Target, an LpdD-like chaperone-like domain-containing protein from Paenibacillus: MFEQTILPCAGHQIMFSMVSQGEDLCVTIAGGEKPHIGAVALAQVRPSLADPSQFSASVSVLTLLGHKEDEIAKHVAHKLAVATRGNVVVSCGVHIDDATVAQLIEIDQVIRSWCDTFIDKLSS

Starting binder, a nanobody: QVQLQESGGGLVQAGGSLRLSCAASGNSRIILVMGWYRQAPGKEREFVAAISVLGSTEYADSVKGRFTISRDNAKNTVYLQMNSLKPEDTAVYYCASGSLRYWGQGTQVTVSS

Co-folded model of the target and the binder:
Amino acid sequence: MFEQTILPCAGHQIMFSMVSQGEDLCVTIAGGEKPHIGAVALAQVRPSLADPSQFSASVSVLTLLGHKEDEIAKHVAHKLAVATRGNVVVSCGVHIDDATVAQLIEIDQVIRSWCDTFIDKLSS
Amino acid sequence: QVQLQESGGGLVQAGGSLRLSCAASGNSRIILVMGWYRQAPGKEREFVAAISVLGSTEYADSVKGRFTISRDNAKNTVYLQMNSLKPEDTAVYYCASGSLRYWGQGTQVTVSS
Repeated sequence: MFEQTILPCAGHQIMFSMVSQGEDLCVTIAGGEKPHIGAVALAQVRPSLADPSQFSASVSVLTLLGHKEDEIAKHVAHKLAVATRGNVVVSCGVHIDDATVAQLIEIDQVIRSWCDTFIDKLSS
Repeated sequence: QVQLQESGGGLVQAGGSLRLSCAASGNSRIILVMGWYRQAPGKEREFVAAISVLGSTEYADSVKGRFTISRDNAKNTVYLQMNSLKPEDTAVYYCASGSLRYWGQGTQVTVSS
């Protein structure tokens, strides 16, 4: 199954696309002026080392050109893997030429808010 | 690791309605896609409907407009509302995960003329 959400962000749009791969999840986060692949994060769900009754994830990140995309890709992959208790891959590329600090903050907040909204829907 | 249990099958007259349920239990994983398949005697199992955890749906053309799939994520349960039933809908109905790895044992639906 394929699902897509488009959200306004920083005077542009971010497209969130999701594909189920059996019990696992593929996510793309693309937008701004020049959507692309900036970072890819693969999260493998596992029991938490600190508390084996809880879930955590081991995340591997491949970065093509952006440091900020790698952090947010890693964050989303980790949170979705824990929440779905499955493996998750996230590809993220959101670019605005000469982005202001306010635009960069908004991009981060919109992506994190989308992730939290997705997680809330898993149990409602 | 996932157990699926169907319920709600039975005998109904043509034009009638039935509601099937599928409860998932014993899983350590959220099931992102759940669906219904059916098998009539002497026929291959066929897709009926599927629903994602986010509420996105798919239907076979033969049931579109008559059947409605829904999901209660809190109860980990999927429902199939079957309206305007026809004799051709007579089959065993199976609940399955989107990977087709986990299946229920099936529930019989019989539509008499």

The site combined the target's N-terminus (Met1, Glu3), strand and loop residues between Met18 and Leu25, a patch around Thr84 and Arg85, and the C-terminal helix from Phe118 onward. The nanobody's CDR1 lay against Glu23, Leu25 and Thr84, its CDR2 against the N-terminus and that helix, and its CDR3 beside Gly22 and Glu23. Numbering runs sequentially along each chain, not by an antibody scheme. All structures and binding effects came from computation rather than measurement.

## Trial 1: I31K

The predicted grip of the I31K variant on the target loosened sharply. Ile31 in CDR1 had only grazed the target's Glu23, yet with lysine there the binder could not be placed reliably. So faint a contact did not explain the loss.

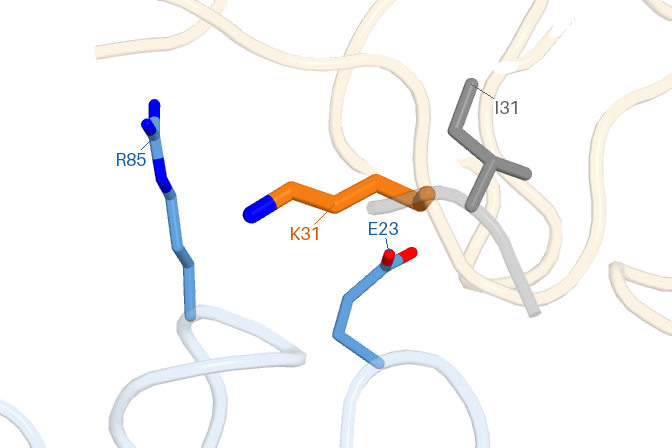
I31K near Glu23 and Arg85, with the old side chain gray, the new one orange and target residues blue. Only one of the repeated predictions is pictured each time, with dashes for its possible hydrogen bonds; the text goes by what most predictions agree on, which may be fewer bonds.

## Trial 2: S52N, L54R and S99D

With S52N, L54R and S99D included, the binder was expected to fall far below the running best. In CDR2, Ser52 had hydrogen-bonded to the target's Glu3, and Leu54 had nestled among Glu3, Met18, Phe118 and Lys121. In CDR3, Ser99 had hydrogen-bonded to Glu23. No dependable pose remained. Arginine in a partly hydrophobic patch and aspartate beside a glutamate were both plausible liabilities.

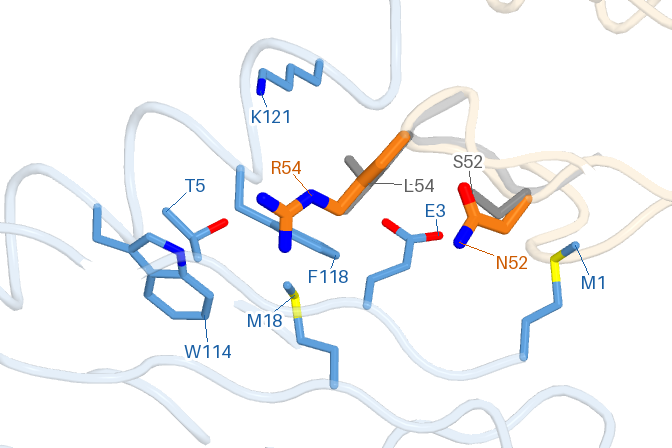
L54R and S52N laid onto the earlier pose, near target Glu3, Met18, Phe118 and Lys121.

## Trial 3: I51T, S56E and E58L

For I51T, S56E and E58L together, the computed verdict was unfavorable. These CDR2 positions had faced the target's N-terminus, with Ser56 against Glu3, Glu58 against Met1 and Ile51 just brushing Met1. The variant's placement was uncertain. Glu56 may have repelled Glu3, although its effect was not isolated.

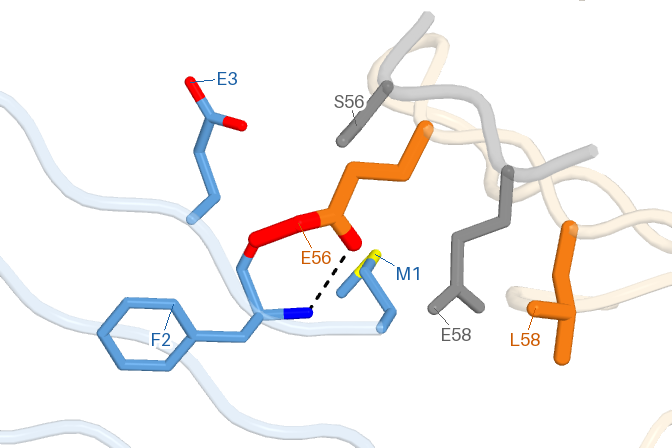
S56E and E58L beside target Met1, Phe2 and Glu3.

## Trial 4: L32N, S56P and S99G

The modelled hold of the L32N, S56P and S99G variant weakened greatly, and no trustworthy pose emerged. Leu32 in CDR1 had rested on the target's Leu25, Ser56 on Glu3, and Ser99 on Gly22 and Glu23. The swaps made a hydrophobic contact polar, constrained the CDR2 backbone and removed a hydrogen-bonding hydroxyl, any of which could have mattered.

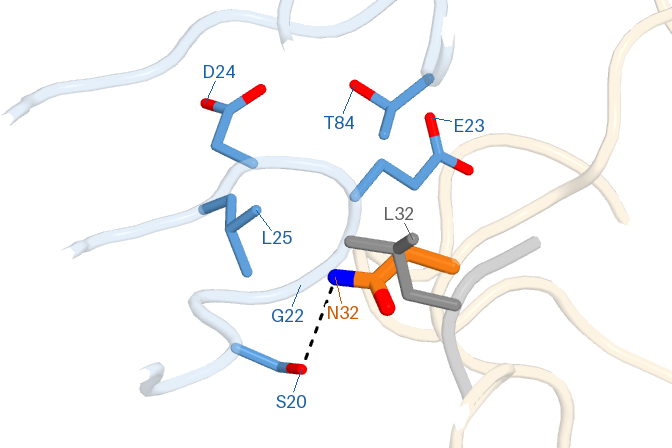
L32N near target Ser20, Leu25 and Thr84.

## Trial 5: R29Y

Carrying R29Y, the binder was predicted to underperform the running best. Arg29 in CDR1 had lain along the target's Glu23, formed a salt bridge with Asp24 and hydrogen-bonded to the Arg85 backbone. The tyrosine variant had no clear pose, perhaps because a rigid ring could not follow this polar surface as a flexible side chain did.

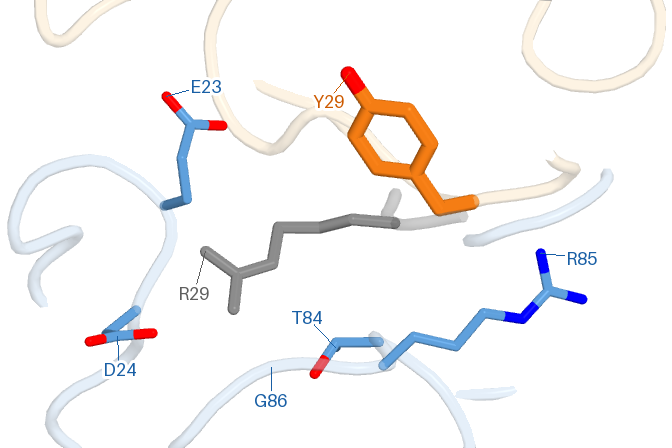
R29Y laid onto the earlier pose, near target Glu23, Asp24 and Arg85.

## Trial 6: L32G, L54V and S99Y

The predicted verdict on L32G, L54V and S99Y was strongly unfavorable, with the binding mode unresolved. Glycine removed the side chain that had met the target's Leu25, valine shortened the reach toward Met18 and Phe118, and tyrosine added bulk beside Gly22 and Glu23. Lost packing and crowding could both have contributed.

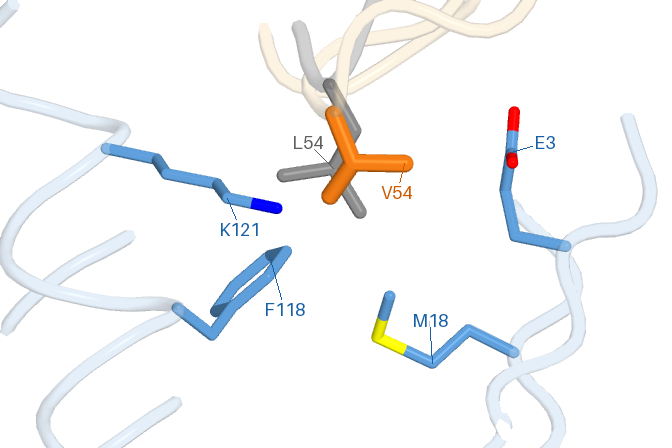
L54V facing target Glu3, Met18, Phe118 and Lys121.

## Trial 7: I51V

With I51V, the computed grip neither tightened nor loosened. Isoleucine and valine both made only glancing contact with the target's Met1, so the missing methyl group apparently mattered little. The starting design remained the running best.

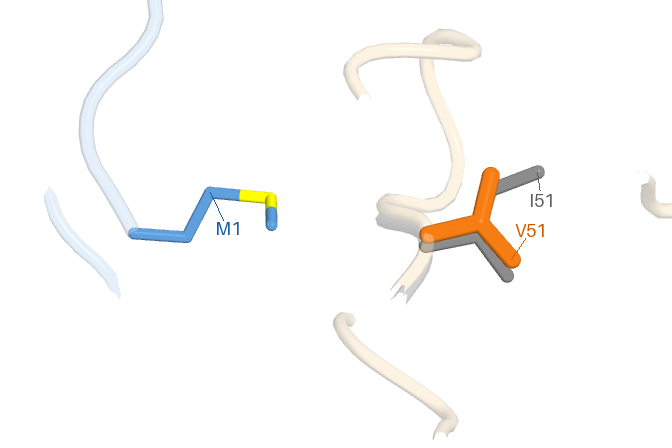
I51V beside target Met1.

## Trial 8: V33R

With V33R in place, the binder was expected to outbind the running best, and the swap was carried forward. Val33 in CDR1 had pressed against the target's Met1, whereas arginine only skimmed it. The binder also lost contacts from Leu54 to Met18, Ser56 to Glu3 and Glu58 to Met1. These changes did not account for the gain.

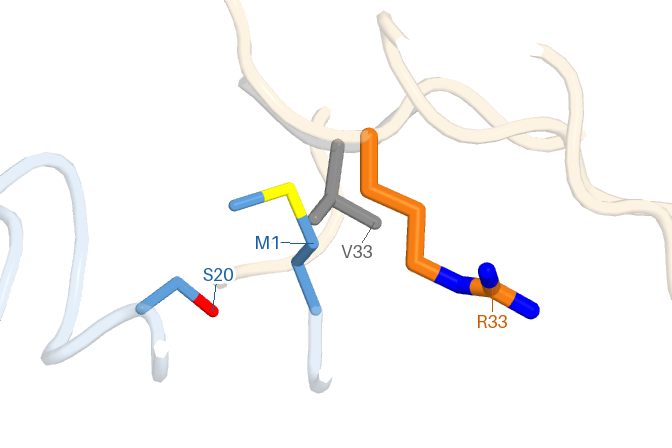
V33R near target Met1 and Ser20.

## Trial 9: L32F

For L32F, the modelled verdict was favorable, and the swap joined V33R in the running best. Leu32 had by now touched the target's Met1 and Leu25, and phenylalanine kept both while also reaching Ser20 and Thr84. The broader ring probably filled this hollow more completely.

Elsewhere, the binder's Ser28 gained a hydrogen bond to Arg85, Ile30 met Leu122, and Leu54 regained Met18, while Ser97 lost a hydrogen bond to Glu23.

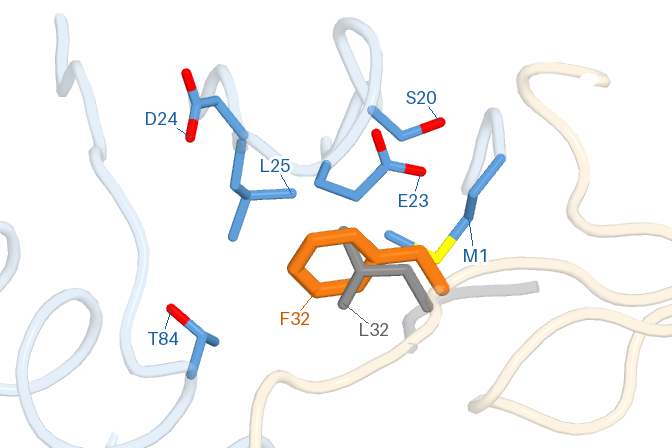
L32F among target Met1, Ser20, Leu25 and Thr84.

## Trial 10: R29Q

The predicted grip of the R29Q variant slackened. In the running best, Arg29 had lain against the target's Glu23 and bonded to the Arg85 backbone. Glutamine touched Glu23, Arg85 and Gly86 and hydrogen-bonded to Asp24 and the Glu23 backbone. However, the binder's hydrogen bonds from Ser28 to Arg85 and from framework Asn73 to the Ser124 backbone disappeared, possibly outweighing the local gains.

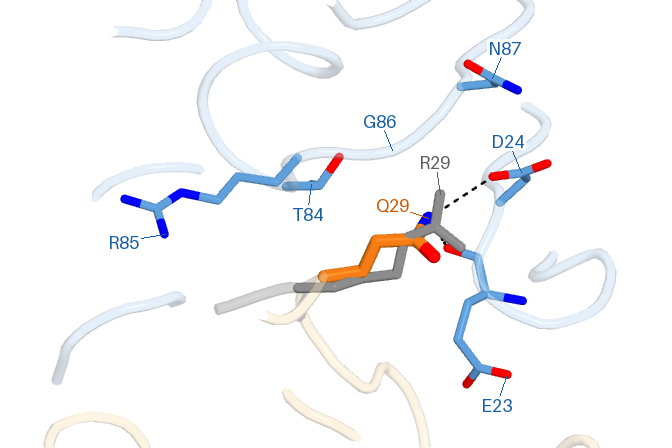
R29Q near target Glu23, Asp24, Arg85 and Gly86.

## Trial 11: E58R

With E58R included, the binder was computed to trail the running best. Neither glutamate nor arginine made lasting contact with the target, although the binder's Leu54 lost touch with Met18. The effect was presumably indirect, perhaps from placing another positive charge in a binder that already carried Arg33.

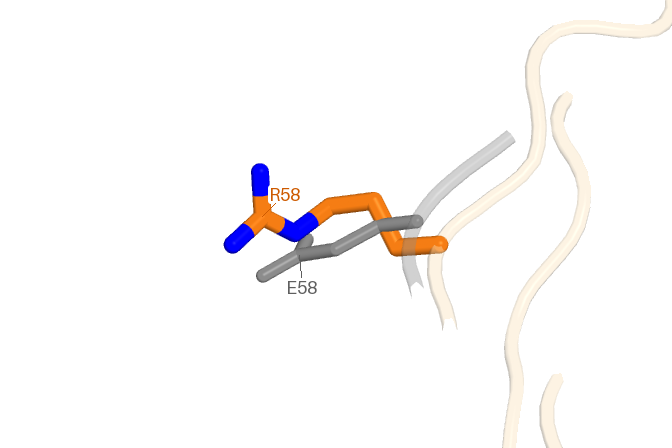
E58R, with no target residue close enough to be drawn.

## Trial 12: R33S

The predicted verdict on R33S was neutral, so arginine stayed. Arg33, which had settled against the target's Met1 in the running best, gave way to a serine that hydrogen-bonded to the Met1 backbone. The binder's Asn73 lost its bond to Ser124. A positive charge therefore seemed unnecessary at position 33.

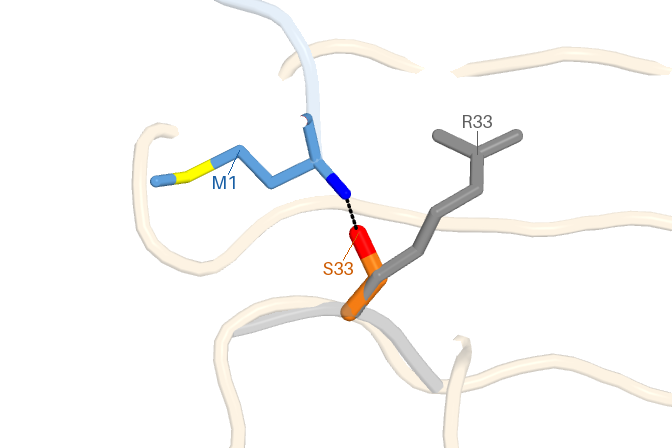
R33S beside target Met1.

## Trial 13: F32I

The modelled grip of the F32I variant loosened drastically, leaving no credible pose. Phe32 had spanned the target's Met1, Ser20, Leu25 and Thr84. Because leucine had supported a pose earlier, hydrophobicity alone seemed insufficient. Isoleucine branches close to the backbone and may have had the wrong shape for the hollow.

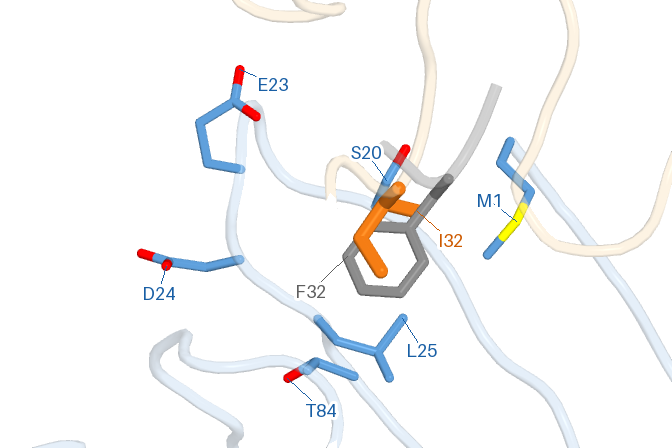
F32I among target Met1, Ser20, Leu25 and Thr84.

## Trial 14: S28I, F32L and L54F

Bearing S28I, F32L and L54F, the binder was expected to lag far behind the running best, and it could not be positioned with confidence. Isoleucine lacked the hydroxyl with which Ser28 had bonded to the target's Arg85, and F32L undid an earlier gain. Phenylalanine at position 54 may also have crowded the space by Met18, Phe118 and Lys121. Their separate effects were unknown.

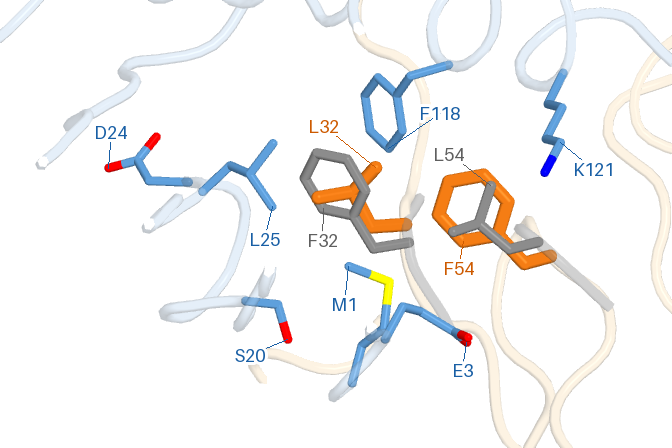
L54F and F32L near target Met1, Glu3, Leu25, Phe118 and Lys121.

## Trial 15: S52N

For S52N alone, the computed verdict was heavily unfavorable, and the pose became uncertain. Ser52 had sat against the target's Met1 while hydrogen-bonding to Glu3. Asparagine can also donate hydrogen bonds, but its larger amide probably fitted this space poorly. The same swap might have sufficed to cause the loss in trial 2.

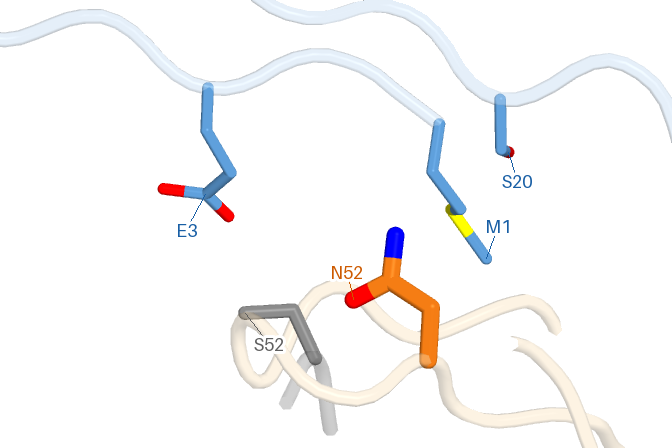
S52N near target Met1, Glu3 and Ser20.

## Trial 16: R29Q, R33E and E58R

The predicted grip of the R29Q, R33E and E58R variant tightened, and all three swaps were kept. Gln29 traded arginine's bond to the target's Arg85 backbone for one to the Glu23 backbone, while touching both residues. Glu33 only brushed Met1, and Arg58 made no persistent target contact. The binder's Asn73 lost its bond to Ser124, but Ser28 kept its bond to Arg85.

R29Q and E58R had each been unfavorable alone, and R33E was never tried alone, so the gain belonged to the combination. One possible explanation was that Glu33 and Arg58 preserved a complementary charge pair within the binder, although the target contacts could not establish this.

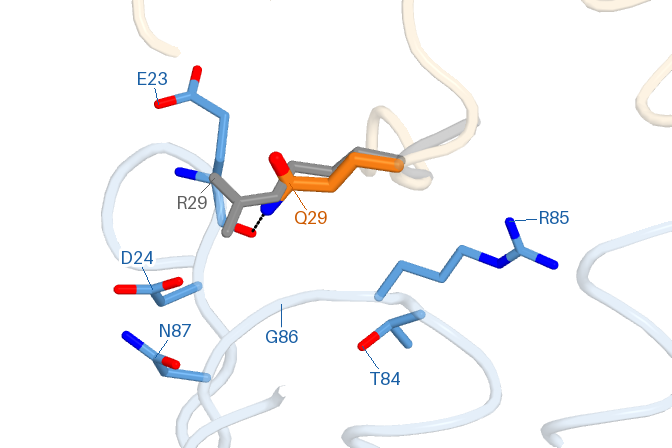
R29Q near target Glu23, Asp24, Thr84 and Arg85.

## The overall best design

The design from trial 16 was the overall best, predicted to bind far better than the start and with a confidently modelled interface. It differed from the start by R29Q, L32F, V33E and E58R.

Final sequence: QVQLQESGGGLVQAGGSLRLSCAASGNSQIIFEMGWYRQAPGKEREFVAAISVLGSTRYADSVKGRFTISRDNAKNTVYLQMNSLKPEDTAVYYCASGSLRYWGQGTQVTVSS

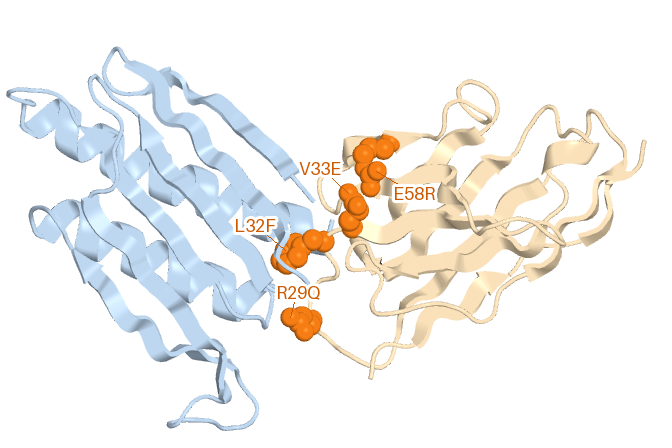
The whole final complex, with the target pale blue, the binder pale orange and side chains that differ from the start as orange spheres.

## What the predictions favored

In CDR1, the predictions favored phenylalanine at binder position 32, filling the hollow between the target's Met1, Ser20, Leu25 and Thr84. Beside it, Ile30 paired backbone to backbone with Thr84 and touched Leu122, while Ser28 bonded to Arg85. Position 29 suited a flexible polar side chain, either arginine or, with the accompanying swaps at 33 and 58, glutamine.

In CDR2, small hydroxyl side chains at 52 and 56 bonded to the target's Glu3, while the hydrophobic Val53 and Leu54 covered the C-terminal helix, assisted by framework Asn73. In CDR3, Ser99 and Tyr102 met Glu23. Of these, only Ser52 was tested alone, although every combination that replaced Leu54, Ser56 or Ser99 fared worse.

The predictions argued against isoleucine at 32, asparagine at 52, tyrosine at 29 and lysine at 31. Position 33 accepted varied side chains, but its charge appeared best chosen together with that of position 58.